An antibody Fv against methylamine utilization protein from Thalassobaculum

The surface that this antibody covers on the Thalassobaculum methylamine utilization protein is made mostly of loops. One presents a phenylalanine, a tyrosine and an aspartate in a row, and around it lie isoleucines, prolines and lysines. All structures and outcomes described here come from computation, and none has been measured in an experiment.

Target sequence: MRHNLRALAGAVAIGSTIGTLAAAAAFAGESRVVQSGKAFEPAALTVKAGDSVVFANEDFYDHNVYSESDGNVFNLGIQPPGQSNAVTLAAPGTVEVRCRIHPKMKLTVTVE

Starting antibody: VH: EVQLVESGGGLVKPGGSLKLSCAASGFTVSSYNMSWVRQTPEKRLEWVAMIKRVDGSTYYPDSVKGRFTISRDNAKNTLYLQMSSLRSEDTAMYYCARLNYYMSFDYWGQGTLVTVSA VL: DIQMTQSPASQSASLGESVTITCLASQTKNGEVAWYQQKPGKSPQLLIYADDNLEDGVPSRFSGSGSGTKFSFKISSLQAEDFVSYYCQQIDGPSWTFGGGTKLEIK

Structure prediction before any mutation:
Amino acid sequence: MRHNLRALAGAVAIGSTIGTLAAAAAFAGESRVVQSGKAFEPAALTVKAGDSVVFANEDFYDHNVYSESDGNVFNLGIQPPGQSNAVTLAAPGTVEVRCRIHPKMKLTVTVE
Amino acid sequence: EVQLVESGGGLVKPGGSLKLSCAASGFTVSSYNMSWVRQTPEKRLEWVAMIKRVDGSTYYPDSVKGRFTISRDNAKNTLYLQMSSLRSEDTAMYYCARLNYYMSFDYWGQGTLVTVSA
Amino acid sequence: DIQMTQSPASQSASLGESVTITCLASQTKNGEVAWYQQKPGKSPQLLIYADDNLEDGVPSRFSGSGSGTKFSFKISSLQAEDFVSYYCQQIDGPSWTFGGGTKLEIK
């Protein structure tokens, strides 16, 4: 099991014998977007800065999910049917997510 | 240099069977979606079979479903089309073709002629 | 199924002219269309994929456009080798169907 920001893991507060620090871990959210019928489902999404988005190709076609939006530039590469890939969206703003194979595919992500 | 070379065409009677082969070179057959496309005497183009690279699943139009089977032999880098219950309307030049990521046929063989006639 | 009605079935033109070939889809879809050239006695050859992208090595005098139900293929400044047959293909399933073809003849 992953330890990190995705899992519900409590910080352990420790006494102060030597340099022991309790840290409250902030857990990043995770959202799922499905590619099906040459479309993103949902076609619009709101997340918080630092959240991850999992792109799952449940389509007949290959996809290539990418963004050129400032602060959230990525290209997930060729994604065959059945493959999932994730990206962390770090900067607040509007992110336009597209497919390099199917230029009419569009997802709008609002990062708060 | 991508090459596709079809073979196995010929004259066959209605109800007969025939197996076409497509030897591929310059690429690995299992790395691409692969297809058979035929051209009728009236010059119509029709896809007749496809095999997907990812899981080897196969697809056919209704006109040939149940009669045609596409397959590949990855060790021989060869694609096949098994045809059965042949009809006169199956008379055509049969092309082996490779699909790109856009599902367009970017390389074609020279074709092999199948004639179905009494 | 999407039917592709390609027109014209044949077209005469002179060297240096421009021609436009049209494919009409029977229903609106996401609508990607490919265009193929076929020289006599040869197999088809991909020219344009995904409506308007030129295949590598294809001269820039070839172009494509379209959306919805109407797709166009244009050849500017016709050369002698361009007087052959052309086909459109839609790939938006459930069948991947071809247009009926256009034979381009020198006037």

Numbering is sequential along each chain, rather than by an antibody scheme. At the start, target Phe60 is surrounded by heavy-chain Met50, Lys52 and Tyr59 and light-chain Trp96, while heavy-chain CDR-H3 touches target Tyr61, Ile78 and Ile101. Salt bridges reach target Lys38, Asp62 and Lys104. Each variant pairs two substitutions, whose effects cannot be separated, and is compared with the baseline, the best design so far.

The first variant changes heavy-chain Tyr102 to Ser and light-chain Asp51 to Ser, and predicted affinity is far lower. The tyrosine packs against target Ile101, and the aspartate pairs with target Lys104. Serine offers neither a broad face nor a charge, which may be why no reliable pose emerges.

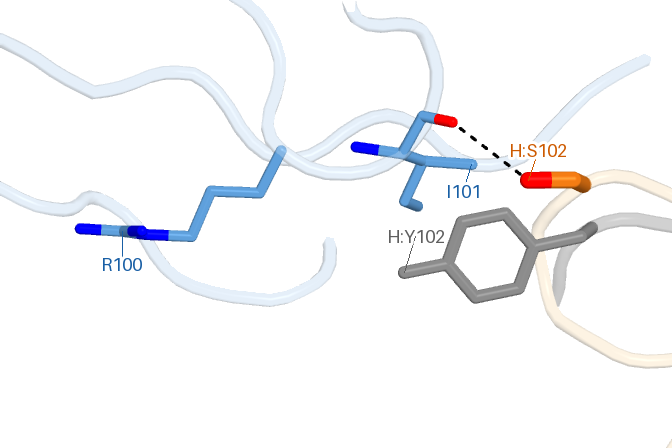
Heavy-chain Tyr102 to Ser near target Arg100 and Ile101, with the old side chain gray, the new one orange and target residues blue. Only one of the repeated predictions is pictured each time, with dashes for its possible hydrogen bonds; the description keeps to bonds found in a majority of the models.

Heavy-chain Arg53 to His with light-chain Glu32 to Gln is predicted to impair binding severely. The original residues form salt bridges with target Asp62 and Lys38, respectively, and both replacements are largely neutral. The variant cannot be placed with confidence, so its own contacts are unknown.

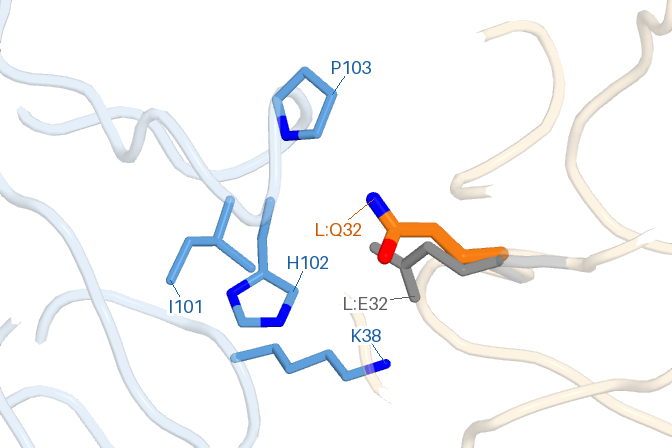
Light-chain Glu32 to Gln, laid onto the earlier pose, near target Lys38, Ile101, His102 and Pro103.

Changing heavy-chain Tyr59 to Gly and light-chain Trp96 to Arg is expected to hurt badly. Both rings lie against target Phe60 in the baseline. Removing one and putting a charge in place of the other plausibly spoils this nonpolar enclosure, though there is no dependable pose to confirm it.

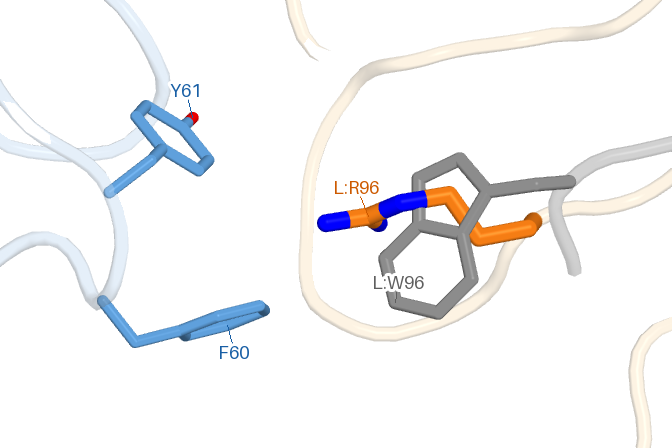
Light-chain Trp96 to Arg beside target Phe60 and Tyr61.

With heavy-chain Lys52 to Val and light-chain Glu32 to Trp, predicted affinity is much lower. The lysine rests on target Phe60 and hydrogen-bonds to its backbone, which a valine side chain cannot do. Tryptophan has no charge to offer target Lys38. The pose is uncertain, and the starting design remains the baseline.

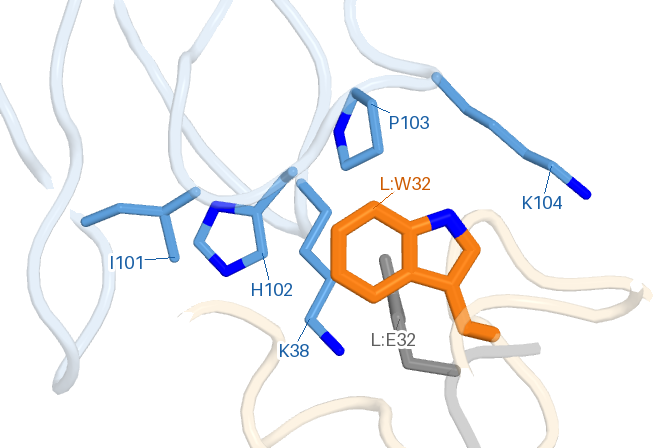
Light-chain Glu32 to Trp near target Lys38, Ile101, His102, Pro103 and Lys104.

Heavy-chain Arg53 to Tyr with light-chain Ile91 to Asp is predicted to improve binding. In CDR-H2, the salt bridge to target Asp62 gives way to a hydrogen bond and packing against the same residue. In CDR-L3, the isoleucine's backbone hydrogen bond to target Tyr61 is replaced by an aspartate salt bridge to target Lys38, which light-chain Glu32 releases. Light-chain Asn30 gains packing on that lysine, and light-chain Asp92 a hydrogen bond to target Tyr61. Target Asp62 apparently does not require a positive partner. This variant becomes the baseline.

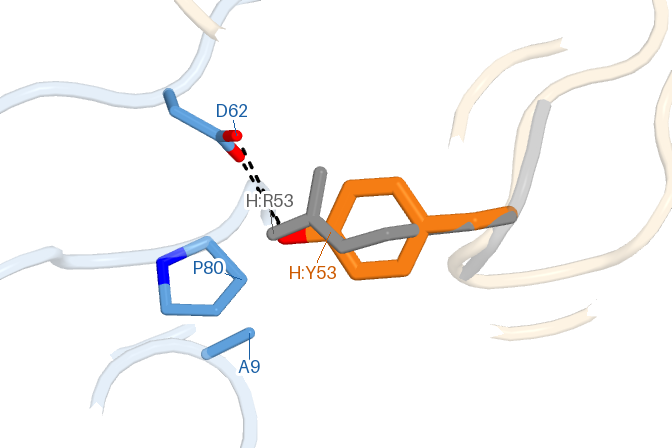
Heavy-chain Arg53 to Tyr near target Ala9, Asp62 and Pro80, with the old binder laid onto the new pose.

The combination of heavy-chain Tyr102 to His and light-chain Trp96 to Phe is expected to help. Histidine keeps a ring against target Ile101, whereas the smaller phenylalanine loses tryptophan's hold on target Phe60. Heavy-chain Met103 now reaches Phe60, and heavy-chain Tyr53 and Val54 settle onto target Pro80. The added packing may outweigh the loss of light-chain polar contacts, including the Asp91 bridge to target Lys38. Both substitutions are carried forward.

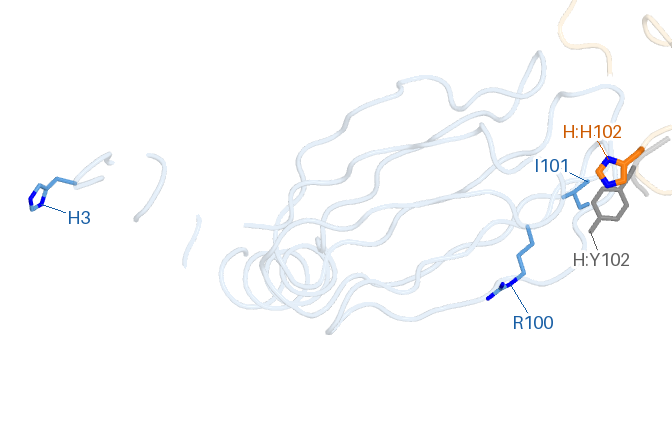
Heavy-chain Tyr102 to His near target His3, Arg100 and Ile101.

Heavy-chain Asp106 to Glu with light-chain Pro94 to Leu is predicted to be very harmful. Neither acid makes a lasting target contact, and leucine only grazes target Phe60, where proline packs. The antibody shifts, bringing light-chain Lys29 to target Ser36 but pulling heavy-chain Tyr53 off target Asp62 and Pro80. That loss may account for the result, although the contacts do not reveal what causes the shift.

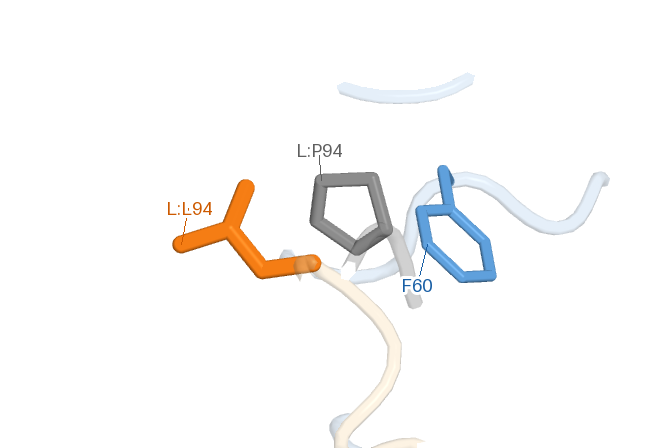
Light-chain Pro94 to Leu beside target Phe60, with the old binder laid onto the new pose.

Predicted affinity is far lower when heavy-chain Tyr53 goes to Asn and heavy-chain Tyr101 to Trp. Asparagine holds neither target Asp62 nor Pro80. Tryptophan retains the tyrosine's packing on target Ile78 and Ile101, but not on Asp62. The aspartate thus loses both ring partners, a likely cost that a restored bridge from light-chain Asp91 to target Lys38 does not repay.

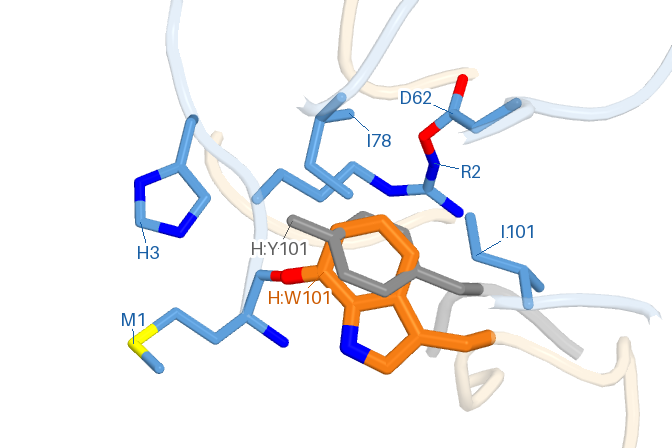
Heavy-chain Tyr101 to Trp among target Met1, Arg2, His3, Asp62, Ile78 and Ile101.

Heavy-chain Tyr101 to Phe with light-chain Asp91 to Arg is expected to hurt greatly. In the baseline, this aspartate packs against target Tyr61 and hydrogen-bonds to it. Arginine would bring bulk and a like charge close to target Lys38, while phenylalanine removes a hydroxyl near target Asp62. Without a trustworthy pose, either explanation is tentative.

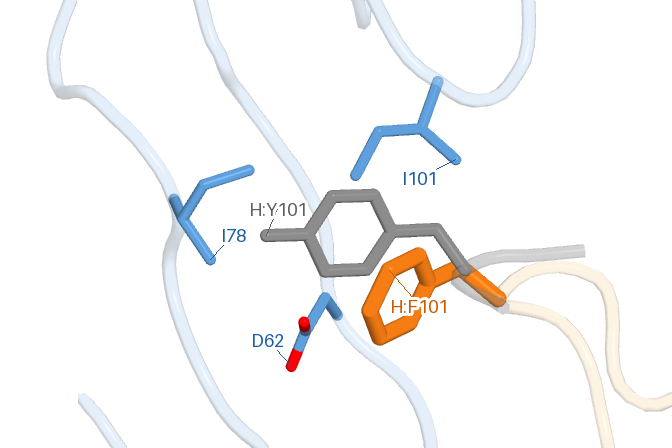
Heavy-chain Tyr101 to Phe near target Asp62, Ile78 and Ile101.

Substituting heavy-chain Met103 to Asn and light-chain Gly31 to Gln is predicted to impair binding sharply. Methionine spans target Phe60 and Tyr61, but the shorter, polar asparagine reaches only Tyr61. Glutamine, like glycine, merely brushes target Lys38. Light-chain Asp91 turns from Tyr61 to that lysine, while light-chain Asp92 gains a hydrogen bond to Tyr61. Thinner packing around the target's two rings is a plausible cause.

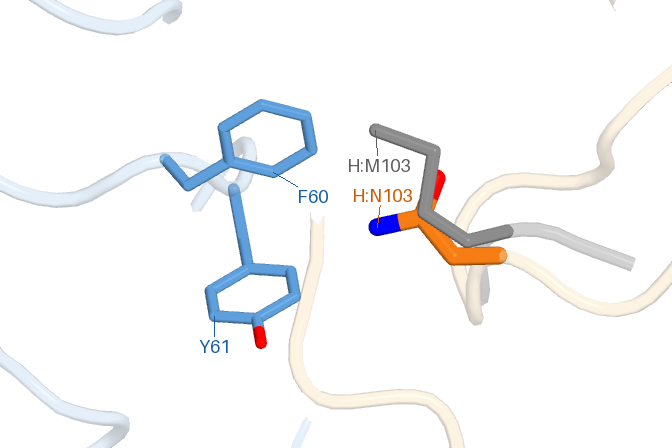
Heavy-chain Met103 to Asn beside target Phe60 and Tyr61.

Heavy-chain Tyr53 to Leu with light-chain Asp91 to Ser gives much lower predicted affinity, and no convincing pose. Leucine cannot supply the hydrogen bond to target Asp62, and serine may be too short to take over the aspartate's contact with target Tyr61.

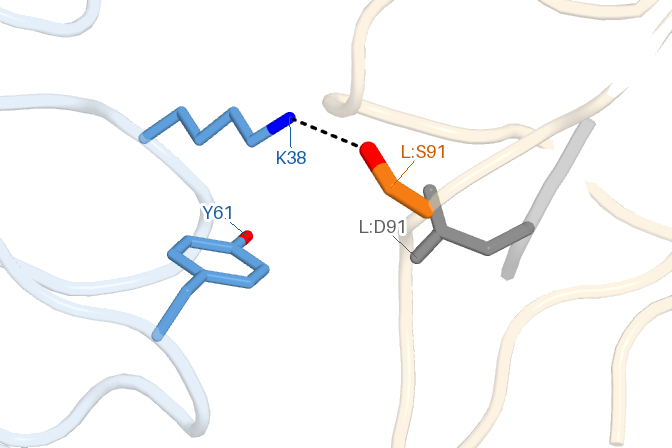
Light-chain Asp91 to Ser near target Lys38 and Tyr61.

Light-chain Asn30 to Asp with light-chain Gly93 to Asn is predicted to be harmful. The original asparagine hydrogen-bonds to the backbone of target Gly37 and packs on target Lys38. Aspartate loses both contacts, keeps a backbone bond to Lys38 and gains a hydrogen bond to target Tyr61, but it sits close to target Asp59, where repulsion is likely. The new light-chain Asn93 packs on target Phe60 as heavy-chain Met50 leaves it.

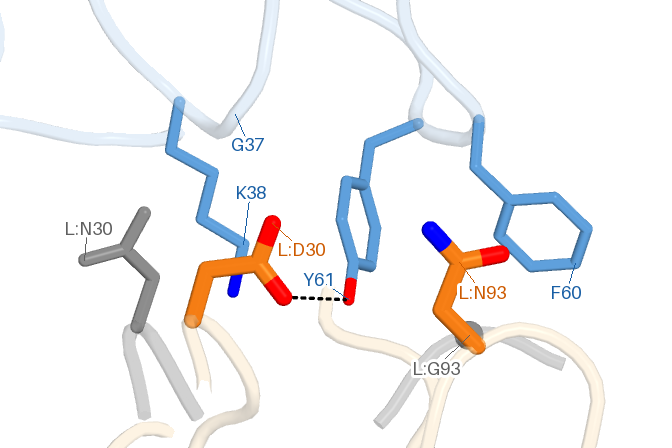
Light-chain Asn30 to Asp and Gly93 to Asn near target Gly37, Lys38, Phe60 and Tyr61.

Heavy-chain Lys52 to Tyr together with heavy-chain Tyr53 to Ser is expected to hurt severely. These CDR-H2 neighbors hydrogen-bond to the backbone of target Phe60 and to target Asp62, respectively. Moving the ring back one position probably disturbs both bonds, but the modelled pose is too uncertain to tell.

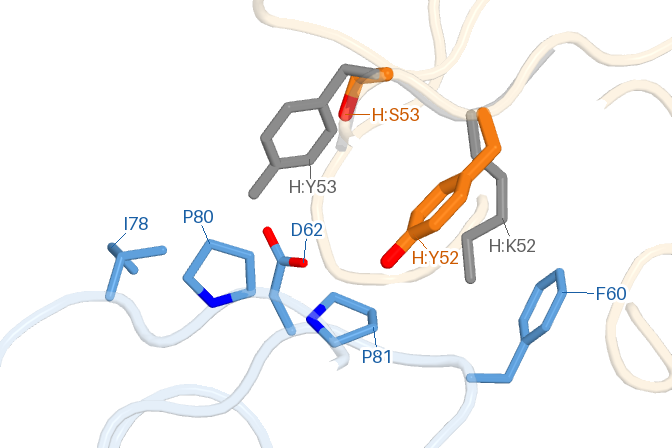
Heavy-chain Lys52 to Tyr and Tyr53 to Ser, laid onto the earlier pose, near target Phe60, Asp62, Ile78, Pro80 and Pro81.

With heavy-chain Tyr53 to Phe and heavy-chain Tyr101 to Phe, predicted affinity is far lower. Only two hydroxyls are removed, yet the first ring loses its hydrogen bond and scarcely meets target Asp62. The second stays on Asp62 but leaves target Ile78 and Ile101, and light-chain Asn30 loosens from target Lys38. One or both hydroxyls seem to help position the rings.

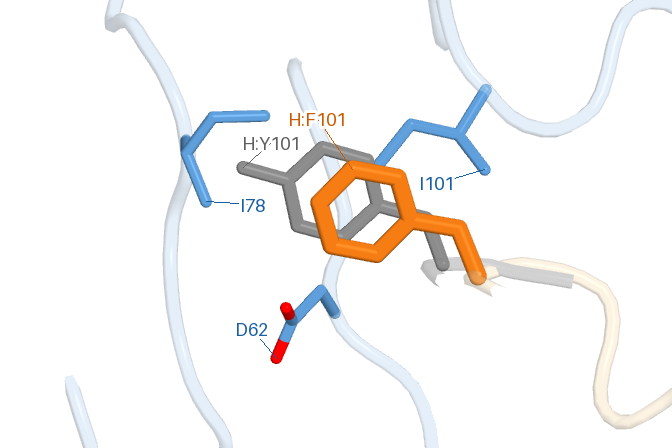
Heavy-chain Tyr101 to Phe beside target Asp62, Ile78 and Ile101.

Heavy-chain Asn33 to Asp with light-chain Pro94 to Leu is predicted to be helpful. The CDR-H1 position makes no persistent target contact with either side chain. Leucine takes over proline's packing on target Phe60, while heavy-chain Met50, Lys52 and Tyr59 lose theirs. The gain may come from CDR-L1, where light-chain Lys29 forms a salt bridge with target Glu41 and light-chain Asn30 adds a hydrogen bond to the backbone of target Lys38. The same leucine appears in an earlier losing variant, so its context evidently matters. This pair joins the baseline.

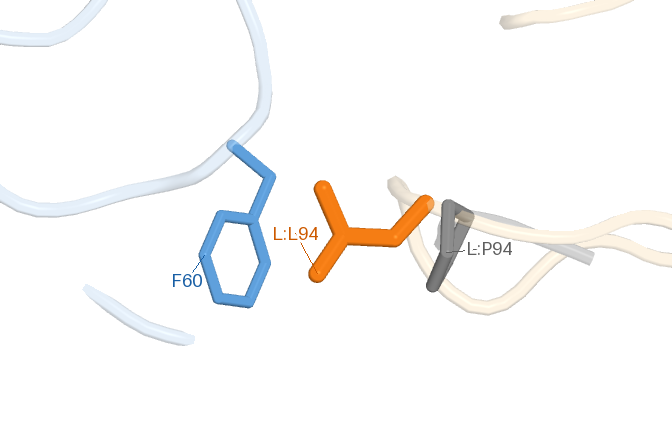
Light-chain Pro94 to Leu beside target Phe60.

Heavy-chain Tyr101 to Lys with light-chain Gly31 to Asn is predicted to impair binding. Lysine gains a salt bridge to target Asp62 and still packs there and on target Ile101, but gives up target Ile78. The asparagine finds no stable partner, and neighboring light-chain Asn30 loses its grip on target Lys38. The new ion pair appears not to compensate.

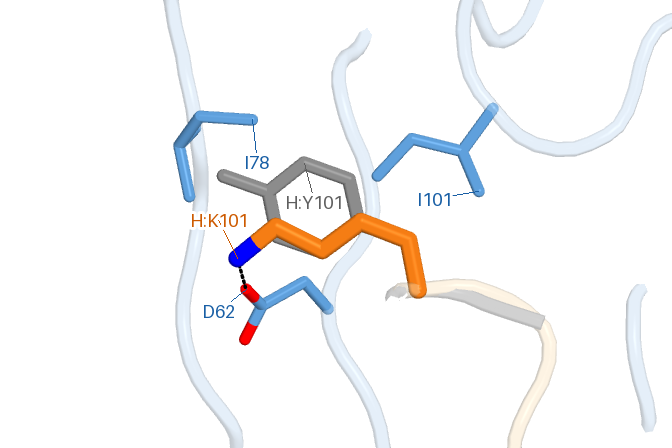
Heavy-chain Tyr101 to Lys near target Asp62, Ile78 and Ile101.

Heavy-chain Val54 to Phe with light-chain Glu32 to Asp is expected to hurt. Phenylalanine extends the packing from target Pro80 to Pro81, and aspartate keeps the salt bridge to target Lys38 while also packing against it. However, heavy-chain Tyr53 leaves Pro80, light-chain Lys29 loses target Glu41, and light-chain Asn30 loses target Gly37. The local gains seem to come at their neighbors' expense.

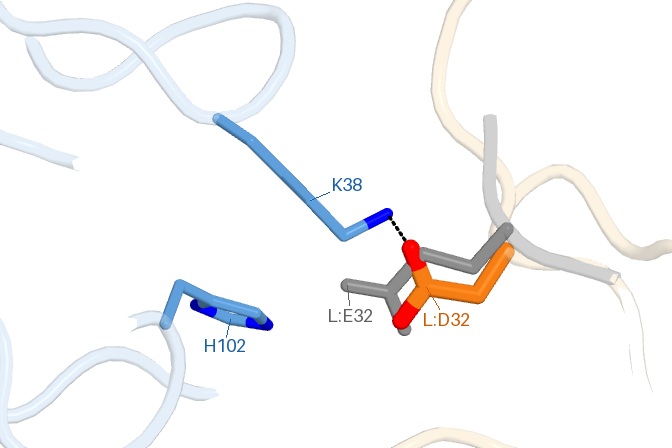
Light-chain Glu32 to Asp near target Lys38 and His102, with the old binder laid onto the new pose.

The best design therefore carries heavy-chain Asp33, Tyr53 and His102 and light-chain Asp91, Leu94 and Phe96. Its predicted affinity is far higher than that of the start, and its interface is modelled with confidence.

Final antibody: VH: EVQLVESGGGLVKPGGSLKLSCAASGFTVSSYDMSWVRQTPEKRLEWVAMIKYVDGSTYYPDSVKGRFTISRDNAKNTLYLQMSSLRSEDTAMYYCARLNYHMSFDYWGQGTLVTVSA VL: DIQMTQSPASQSASLGESVTITCLASQTKNGEVAWYQQKPGKSPQLLIYADDNLEDGVPSRFSGSGSGTKFSFKISSLQAEDFVSYYCQQDDGLSFTFGGGTKLEIK

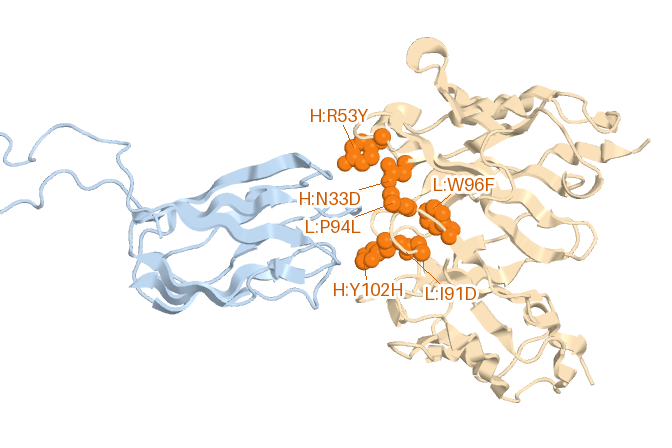
The whole final complex, with the target pale blue, the antibody pale orange and side chains that differ from the start as orange spheres.

On the heavy-chain side, the predictions favor tyrosines at positions 53 and 101, which flank target Asp62 and extend to target Pro80, Ile78 and Ile101. Heavy-chain Val54 adds compact packing on Pro80, and heavy-chain His102 supplies a ring against target Ile101 and a hydrogen bond to its backbone. Target Phe60 is best served by a backbone hydrogen bond from heavy-chain Lys52 and a nonpolar neighbor such as light-chain Leu94. Target Tyr61 takes packing from heavy-chain Met103 and hydrogen bonds from light-chain Asp91 and the light-chain Gly93 backbone. In light-chain CDR-L1, the favored set is Lys29 opposite target Glu41, neutral Asn30 along target Gly37 and Lys38, and acidic Glu32 opposite Lys38.

With the caution that every substitution is tested in a pair, the predictions argue against replacing heavy-chain Tyr53 or Tyr101, even with phenylalanine, and against giving up heavy-chain Lys52 or Met103. They also disfavor removing the acids at light-chain positions 32 and 91, enlarging light-chain Gly31, and placing an acid near target Asp59.